# Design review: a minibinder for Enterococcus restriction endonuclease subunit S

The target was restriction endonuclease subunit S from Enterococcus, possibly a single domain of it.

Target sequence: MMNSDFMDTLLDGVEVEWVPLNKVVKTVTAPTKVKKEIYREKGKIPIIDQGITFIAGYTDEDLEPVNEDDYIVFGDHSEHIKYVDFAFIQGADGLKILKSKFANTKYVYYAFVNFYQKELNYKRHWSSAKETLIPIPCPDNPEKSVLLQSFK

Starting binder: MSKLEKLAKKLLKLLMELKQAQPKEFSPLVEVAKEVLEIIEKRPKEKLPEKDKEMIIMMLIVIAVKIRQVNPEGGEKVIEVGKEIIEELESQ

The two are predicted to dock like this:
Amino acid sequence: MMNSDFMDTLLDGVEVEWVPLNKVVKTVTAPTKVKKEIYREKGKIPIIDQGITFIAGYTDEDLEPVNEDDYIVFGDHSEHIKYVDFAFIQGADGLKILKSKFANTKYVYYAFVNFYQKELNYKRHWSSAKETLIPIPCPDNPEKSVLLQSFK
Amino acid sequence: MSKLEKLAKKLLKLLMELKQAQPKEFSPLVEVAKEVLEIIEKRPKEKLPEKDKEMIIMMLIVIAVKIRQVNPEGGEKVIEVGKEIIEELESQ
Repeated sequence: MMNSDFMDTLLDGVEVEWVPLNKVVKTVTAPTKVKKEIYREKGKIPIIDQGITFIAGYTDEDLEPVNEDDYIVFGDHSEHIKYVDFAFIQGADGLKILKSKFANTKYVYYAFVNFYQKELNYKRHWSSAKETLIPIPCPDNPEKSVLLQSFK
Repeated sequence: MSKLEKLAKKLLKLLMELKQAQPKEFSPLVEVAKEVLEIIEKRPKEKLPEKDKEMIIMMLIVIAVKIRQVNPEGGEKVIEVGKEIIEELESQ
């Protein structure tokens, strides 16, 4: 049986502020967008689109990619959320490419996946998704919110 | 198998059980637990880098916050395993 004092100690050791996603991330604009006619099964650069498959295809075309970095990718119509840490070409329109401004991007990804409530209807969903409340530990210094020192 | 690996597998197993009862609420947490296990399995008998320990703790925070919202009583064993993982990381 778990002691309730133990659970409270775990959470009480970390101050958490609930912050709307759009205040935690910034939108990145892809320099190039391609349609499915370009997709190949193999190629130099992966293509990310709104579909459920993590990598939708590849291309050898000499196109400017989204630069290698840590991203959260949200499908505005599909509501699929992907974590991408490599350079890629955007497939189709309606992709929201997000980078955390101050908290760890992978943390924000898992928080977004766990706290976003999918609407499951046909529309553009970013207007709702951007308001998802994200728990930010140690809000005075979000970049250090994951450091073990804040728990000591 | 290290104590840390055993704990991470127990964490995943407990969340899979919760998922069976509440799949919508717990399916995303199963993915968080898989990330915890993946980080640990990369270095099964080594001291983890501080960056990896920090990532595991972040993942445990997501799990703890979500459990408190959705099913605090059903998730008591998950929280206990989470603390054991933190204690093991601190003992490295």

All structures and binding effects here were computed, and only experiments could confirm them.

## Round 1

Binder M58, which lay against target N104 and Y107, and I61, which touched target P137, were mutated: M to A at position 58 and I to P at position 61. The binder was predicted to bind less tightly, so the starting sequence remained the working design.

A58 only grazed its former partners, and the binder shifted, putting P61 against target F6, L10 and Y107. Proline may have distorted the third helix.

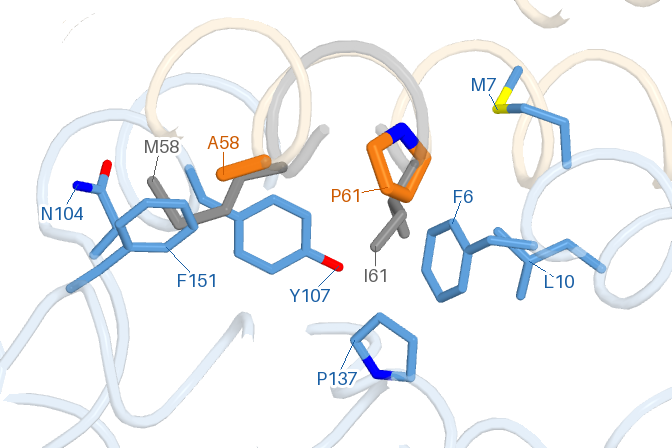
M to A at 58 and I to P at 61 near target L10, N104, Y107 and P137, with old side chains gray, new ones orange and target residues blue. In every panel, a dashed line is a polar contact in that particular model; a bond that most other predictions lack is treated as absent in the text.

## Round 2

The mutation was M to F at position 55, where methionine rested on target K106. The variant's predicted affinity came out ahead, and it became the working design.

F55 kept K106 and added target N104, Y107 and Y110. The broad ring probably covered this tyrosine-rich patch better than methionine had.

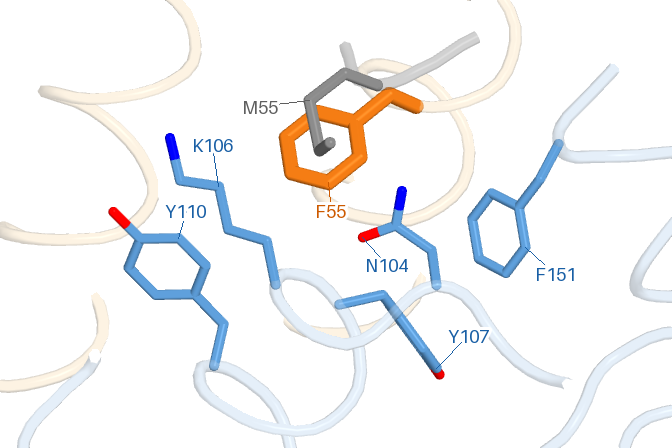
M to F at 55 with target N104, K106, Y107 and Y110.

## Round 3

E to H at position 54 accompanied M to I at position 58. Binder E54 had touched target S150, and M58 target Y107, P137 and F151. The predictions suggested a less potent binder, and both mutations were dropped.

H54 met target L147 and F151, I58 lost P137, and the binder moved. Neither mutation could be blamed individually.

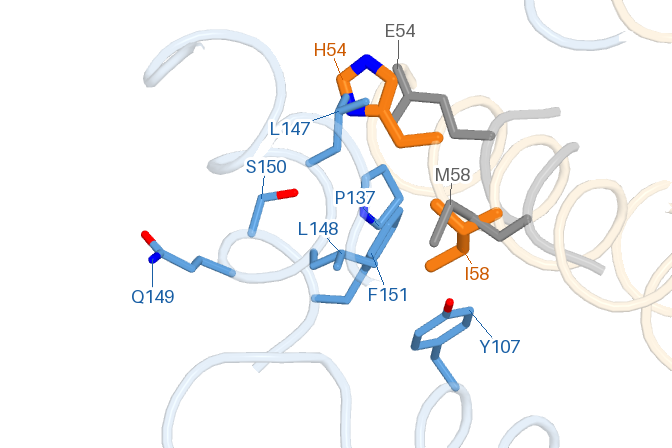
E to H at 54 and M to I at 58 near target Y107, P137, L147 and F151.

## Round 4

This round paired E to D at position 35 with M to I at position 59. Binder E35 had formed a salt bridge with target K106 and a hydrogen bond to Y110, while M59 touched target Y107 and Y110. Per the model, the pair probably lowered affinity sharply, so it was discarded.

D35 kept glutamate's interactions, and I59 retained only Y110. Such modest contact changes did not explain so large a drop.

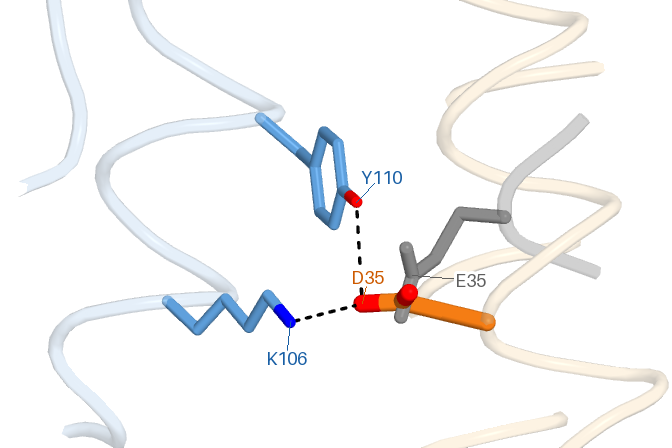
E to D at 35 with target K106 and Y110.

## Round 5

The mutations were E to F at position 35, M to V at 58 and M to I at 59. The old residues had engaged target K106 and Y110, with the methionines also reaching Y107, P137 and F151. In the model, this sequence bound far more loosely and was set aside.

No reliable bound arrangement emerged. Phenylalanine could not have supplied the salt bridge, and two β-branched residues may have strained the helix.

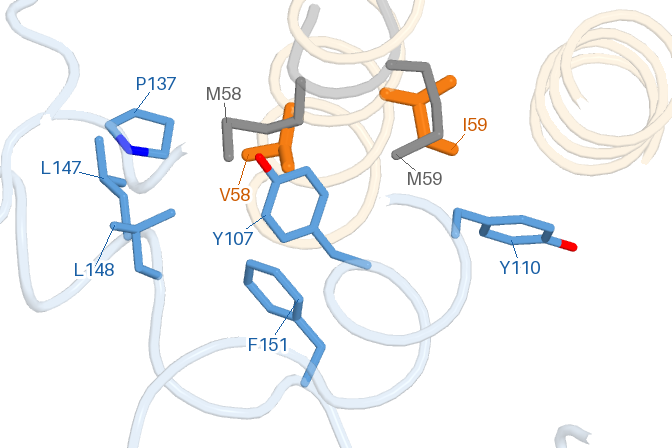
M to V at 58 and M to I at 59 near target Y107, Y110, P137 and F151.

## Round 6

P to M at position 28 came with I to M at position 67. Binder P28 had sat against target V113 and N114, whereas I67 had no lasting target contact. The binder was expected to bind less tightly, leaving the working design unchanged.

M28 reached target Y109, Y110 and V113, while M67 stayed out of contact. The binder shifted, and its E35 and F55 both lost target Y110, perhaps displaced by the longer side chain at 28.

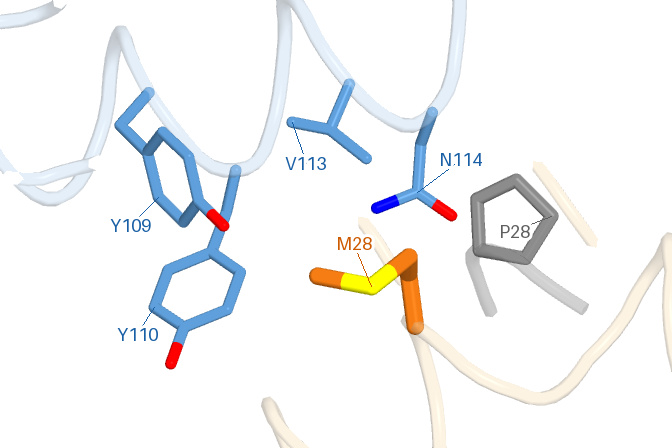
P to M at 28 with target Y109, Y110, V113 and N114.

## Round 7

The mutations were L to I at position 11 and V to I at position 65. Binder L11 had made no consistent target contact, and V65 lay against target W18 and F115. Computed affinity came out ahead, and both mutations entered the working design.

I65 kept both aromatic partners and added target P135, while I11 remained off the interface. Fuller occupation of this hydrophobic pocket was a plausible cause, although position 11 could have helped indirectly.

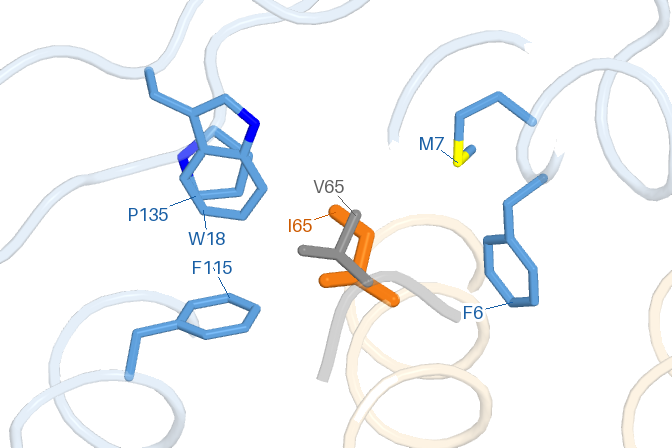
V to I at 65 with target W18, F115 and P135.

## Round 8

V to A at position 32 altered a binder residue that leaned on target Y110. The model suggested that this made the binder less potent, so valine stayed.

A32 only brushed target Y110 and N114, and binder M59 lost target Y107. Alanine was probably too short to cover the Y110 ring.

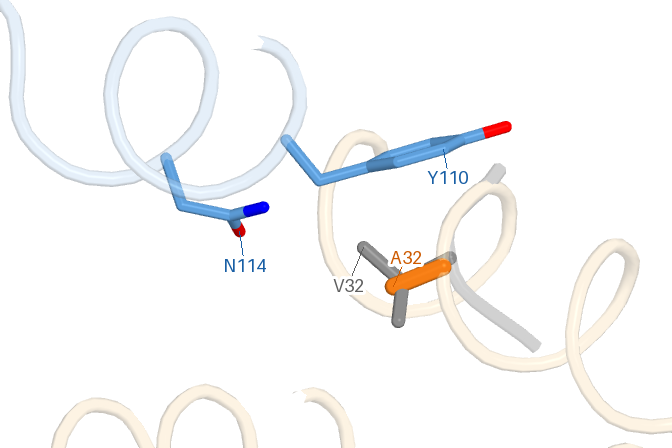
V to A at 32 with target Y110 and N114.

## Round 9

F to L at position 55 was combined with L to M at position 60. Binder F55 had covered target N104, K106, Y107 and Y110, while L60 grazed target L10. Per the model, affinity probably changed little, and the working design stood.

L55 touched only Y107, and M60 had no persistent contact. Unless M60 compensated, a nonpolar side chain reaching Y107 may have been enough at 55.

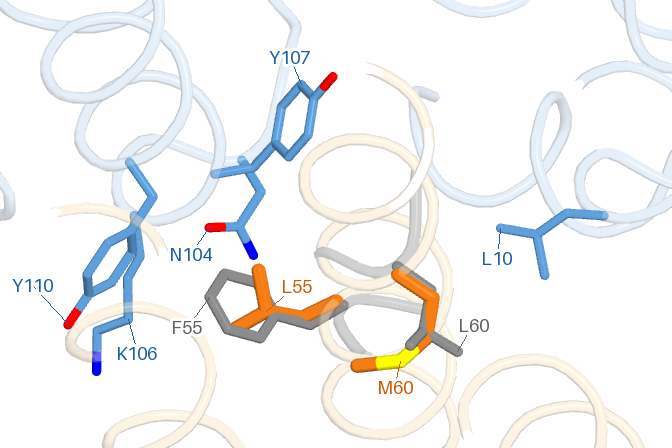
F to L at 55 and L to M at 60 near target L10, K106, Y107 and Y110.

## Round 10

The mutations were P to W at position 28, I to T at 65 and G to E at 82. Binder P28 had contacted target V113 and N114, I65 had met target W18, F115 and P135, and G82 had skimmed target L10. As modelled, the sequence bound much more loosely and was not kept.

The binder shifted, W28 met target Y110 and N114, and E82 grazed target L11. T65 held none of isoleucine's contacts. A small polar residue probably suited that pocket poorly, though the bulky tryptophan may have shared responsibility.

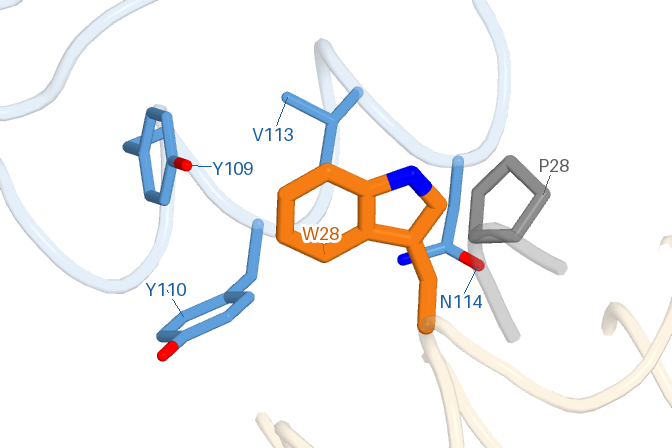
P to W at 28 with target Y110, V113 and N114.

## Round 11

E to I at position 35 accompanied I to N at position 61. Binder E35 had bonded to target K106 and Y110, and I61 rested on target L11. The binder was predicted to bind far less tightly, and neither mutation was retained.

The binder moved. I35 still touched Y110 but made neither polar bond, while N61 scarcely reached target L10 and L11. Each mutation seemed to mismatch its surroundings, one removing a charge beside lysine and the other placing an amide beside leucines.

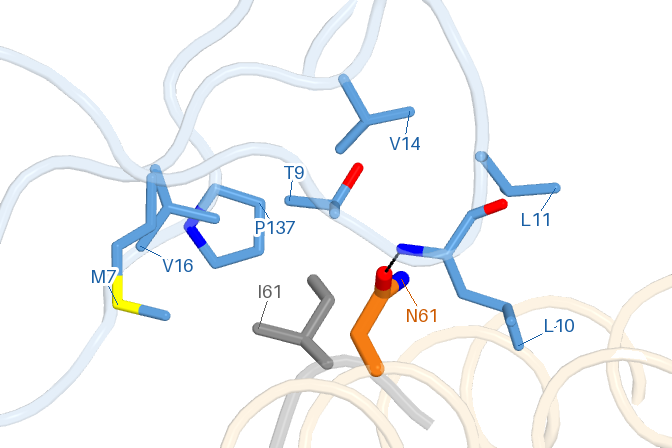
I to N at 61 near target L10, L11 and P137.

## Round 12

The mutation was M to G at position 58, where methionine touched target Y107 and F151. Predicted affinity came out roughly even, and the working design kept M58.

G58 made only glancing contact with target Y107 and L147. Methionine's packing therefore seemed to contribute little net benefit.

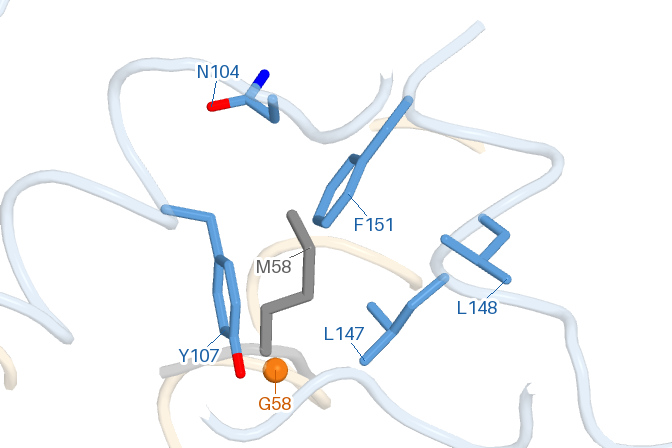
M to G at 58 near target Y107, L147 and F151.

## Round 13

This round combined P to E at position 28, F to D at 55 and I to V at 65. Binder P28 had touched target V113 and N114, F55 the target patch around Y107, and I65 target W18, F115 and P135. The model suggested reduced binding potency, so the set was dropped.

The binder shifted, E28 kept only V113, and V65 retained isoleucine's partners. D55 formed a salt bridge with target K106 but left the tyrosines, possibly a poor trade.

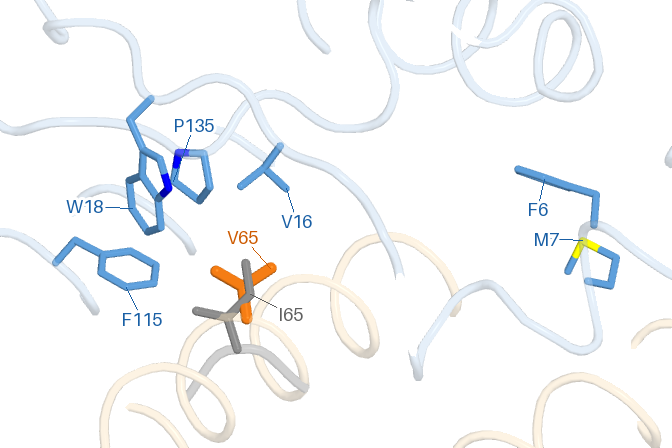
I to V at 65 with target W18, F115 and P135.

## Round 14

M to D at position 58 replaced the methionine lying against target Y107 and F151. Per the model, this probably left affinity about the same, and the working design was unchanged.

D58 touched target Y107 and P137 and formed a salt bridge with K144. The cost of shedding water from the charge may have offset that bond, or this position simply mattered little.

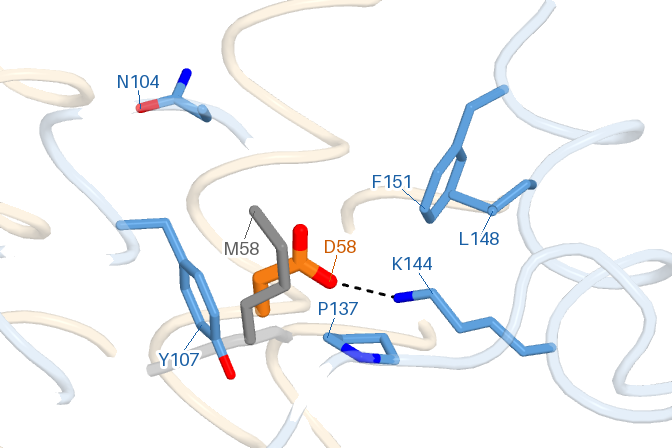
M to D at 58 with target Y107, P137, K144 and F151.

## Round 15

The mutations were I to T at position 57, M to L at 59 and V to L at 62. Binder I57 had touched target L147, M59 target Y107 and Y110, and V62 target Y107, A111, N114 and F115. The sequence bound more tightly in the model and became the working design.

T57 met target F151, and L59 kept only Y110. L62 gave up N114 but added target Y110 and P135. Leucine's longer reach may have filled this hydrophobic groove better, though no variant isolated its effect.

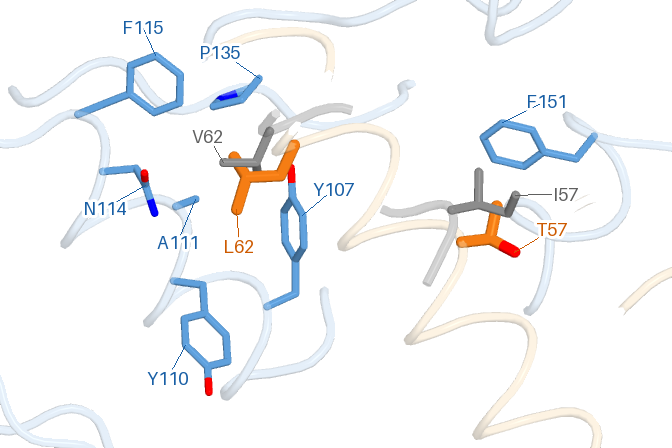
V to L at 62 and I to T at 57 near target Y107, Y110, F115, P135 and F151.

## Round 16

P to E at position 28 and F to D at 55 were joined by L to V at 62. Binder P28 had touched target N114, F55 target N104, K106 and Y107, and L62 the target groove from Y107 to P135. The binder was predicted to bind less tightly, and the mutations were discarded.

In a shifted arrangement, E28 only grazed the target and V62 lost target A111, F115 and P135. D55 formed a salt bridge with target K106 while binder E35 lost its own, suggesting that the two acids competed for one lysine.

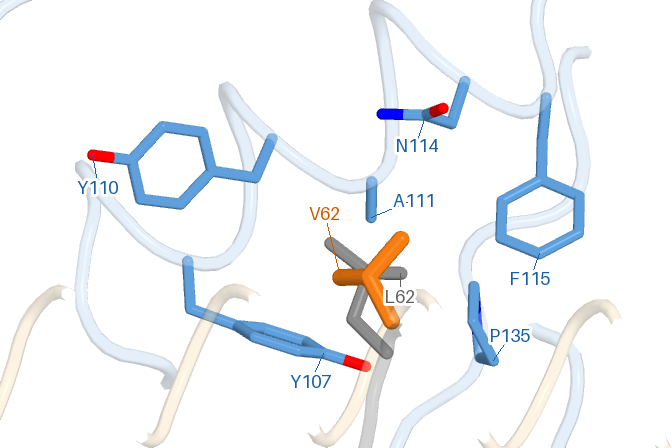
L to V at 62 with target Y107, Y110, A111, F115 and P135.

## What the predictions favored

The best design came from round 15 and carried I11, F55, T57, L59, L62 and I65. Its interface was modelled with confidence, and its predicted binding was far stronger than the starting binder's.

Final binder: MSKLEKLAKKILKLLMELKQAQPKEFSPLVEVAKEVLEIIEKRPKEKLPEKDKEFITMLLILIAIKIRQVNPEGGEKVIEVGKEIIEELESQ

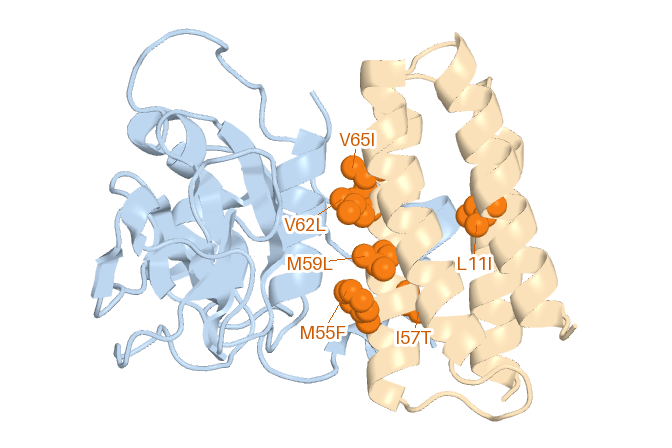
The final complex, with the target pale blue, the binder pale orange and side chains that differ from the start as orange spheres.

The predictions favored hydrophobic packing from the binder's third helix. Position 55 suited phenylalanine, and apparently leucine, against target Y107. L59 met target Y110, and L62 spanned target Y107, Y110, A111, F115 and P135. I65 reached target V16, W18 and P135, with I61 against target P137 and F151. Position 58 tolerated even glycine or aspartate.

On the second helix, the predictions favored compact P28 beside target N114, valine over alanine at 32, and E35 bonded to target K106 and Y110. Binder K66 supplied another hydrogen bond, to the backbone of target N114, but was never varied.

The clearest thing to avoid was shrinking V32 to alanine. Predicted affinity also fell in variants that replaced P28 or E35, or carried aspartate at 55, isoleucine at 59, proline or asparagine at 61, or threonine at 65, although each of those came with other mutations.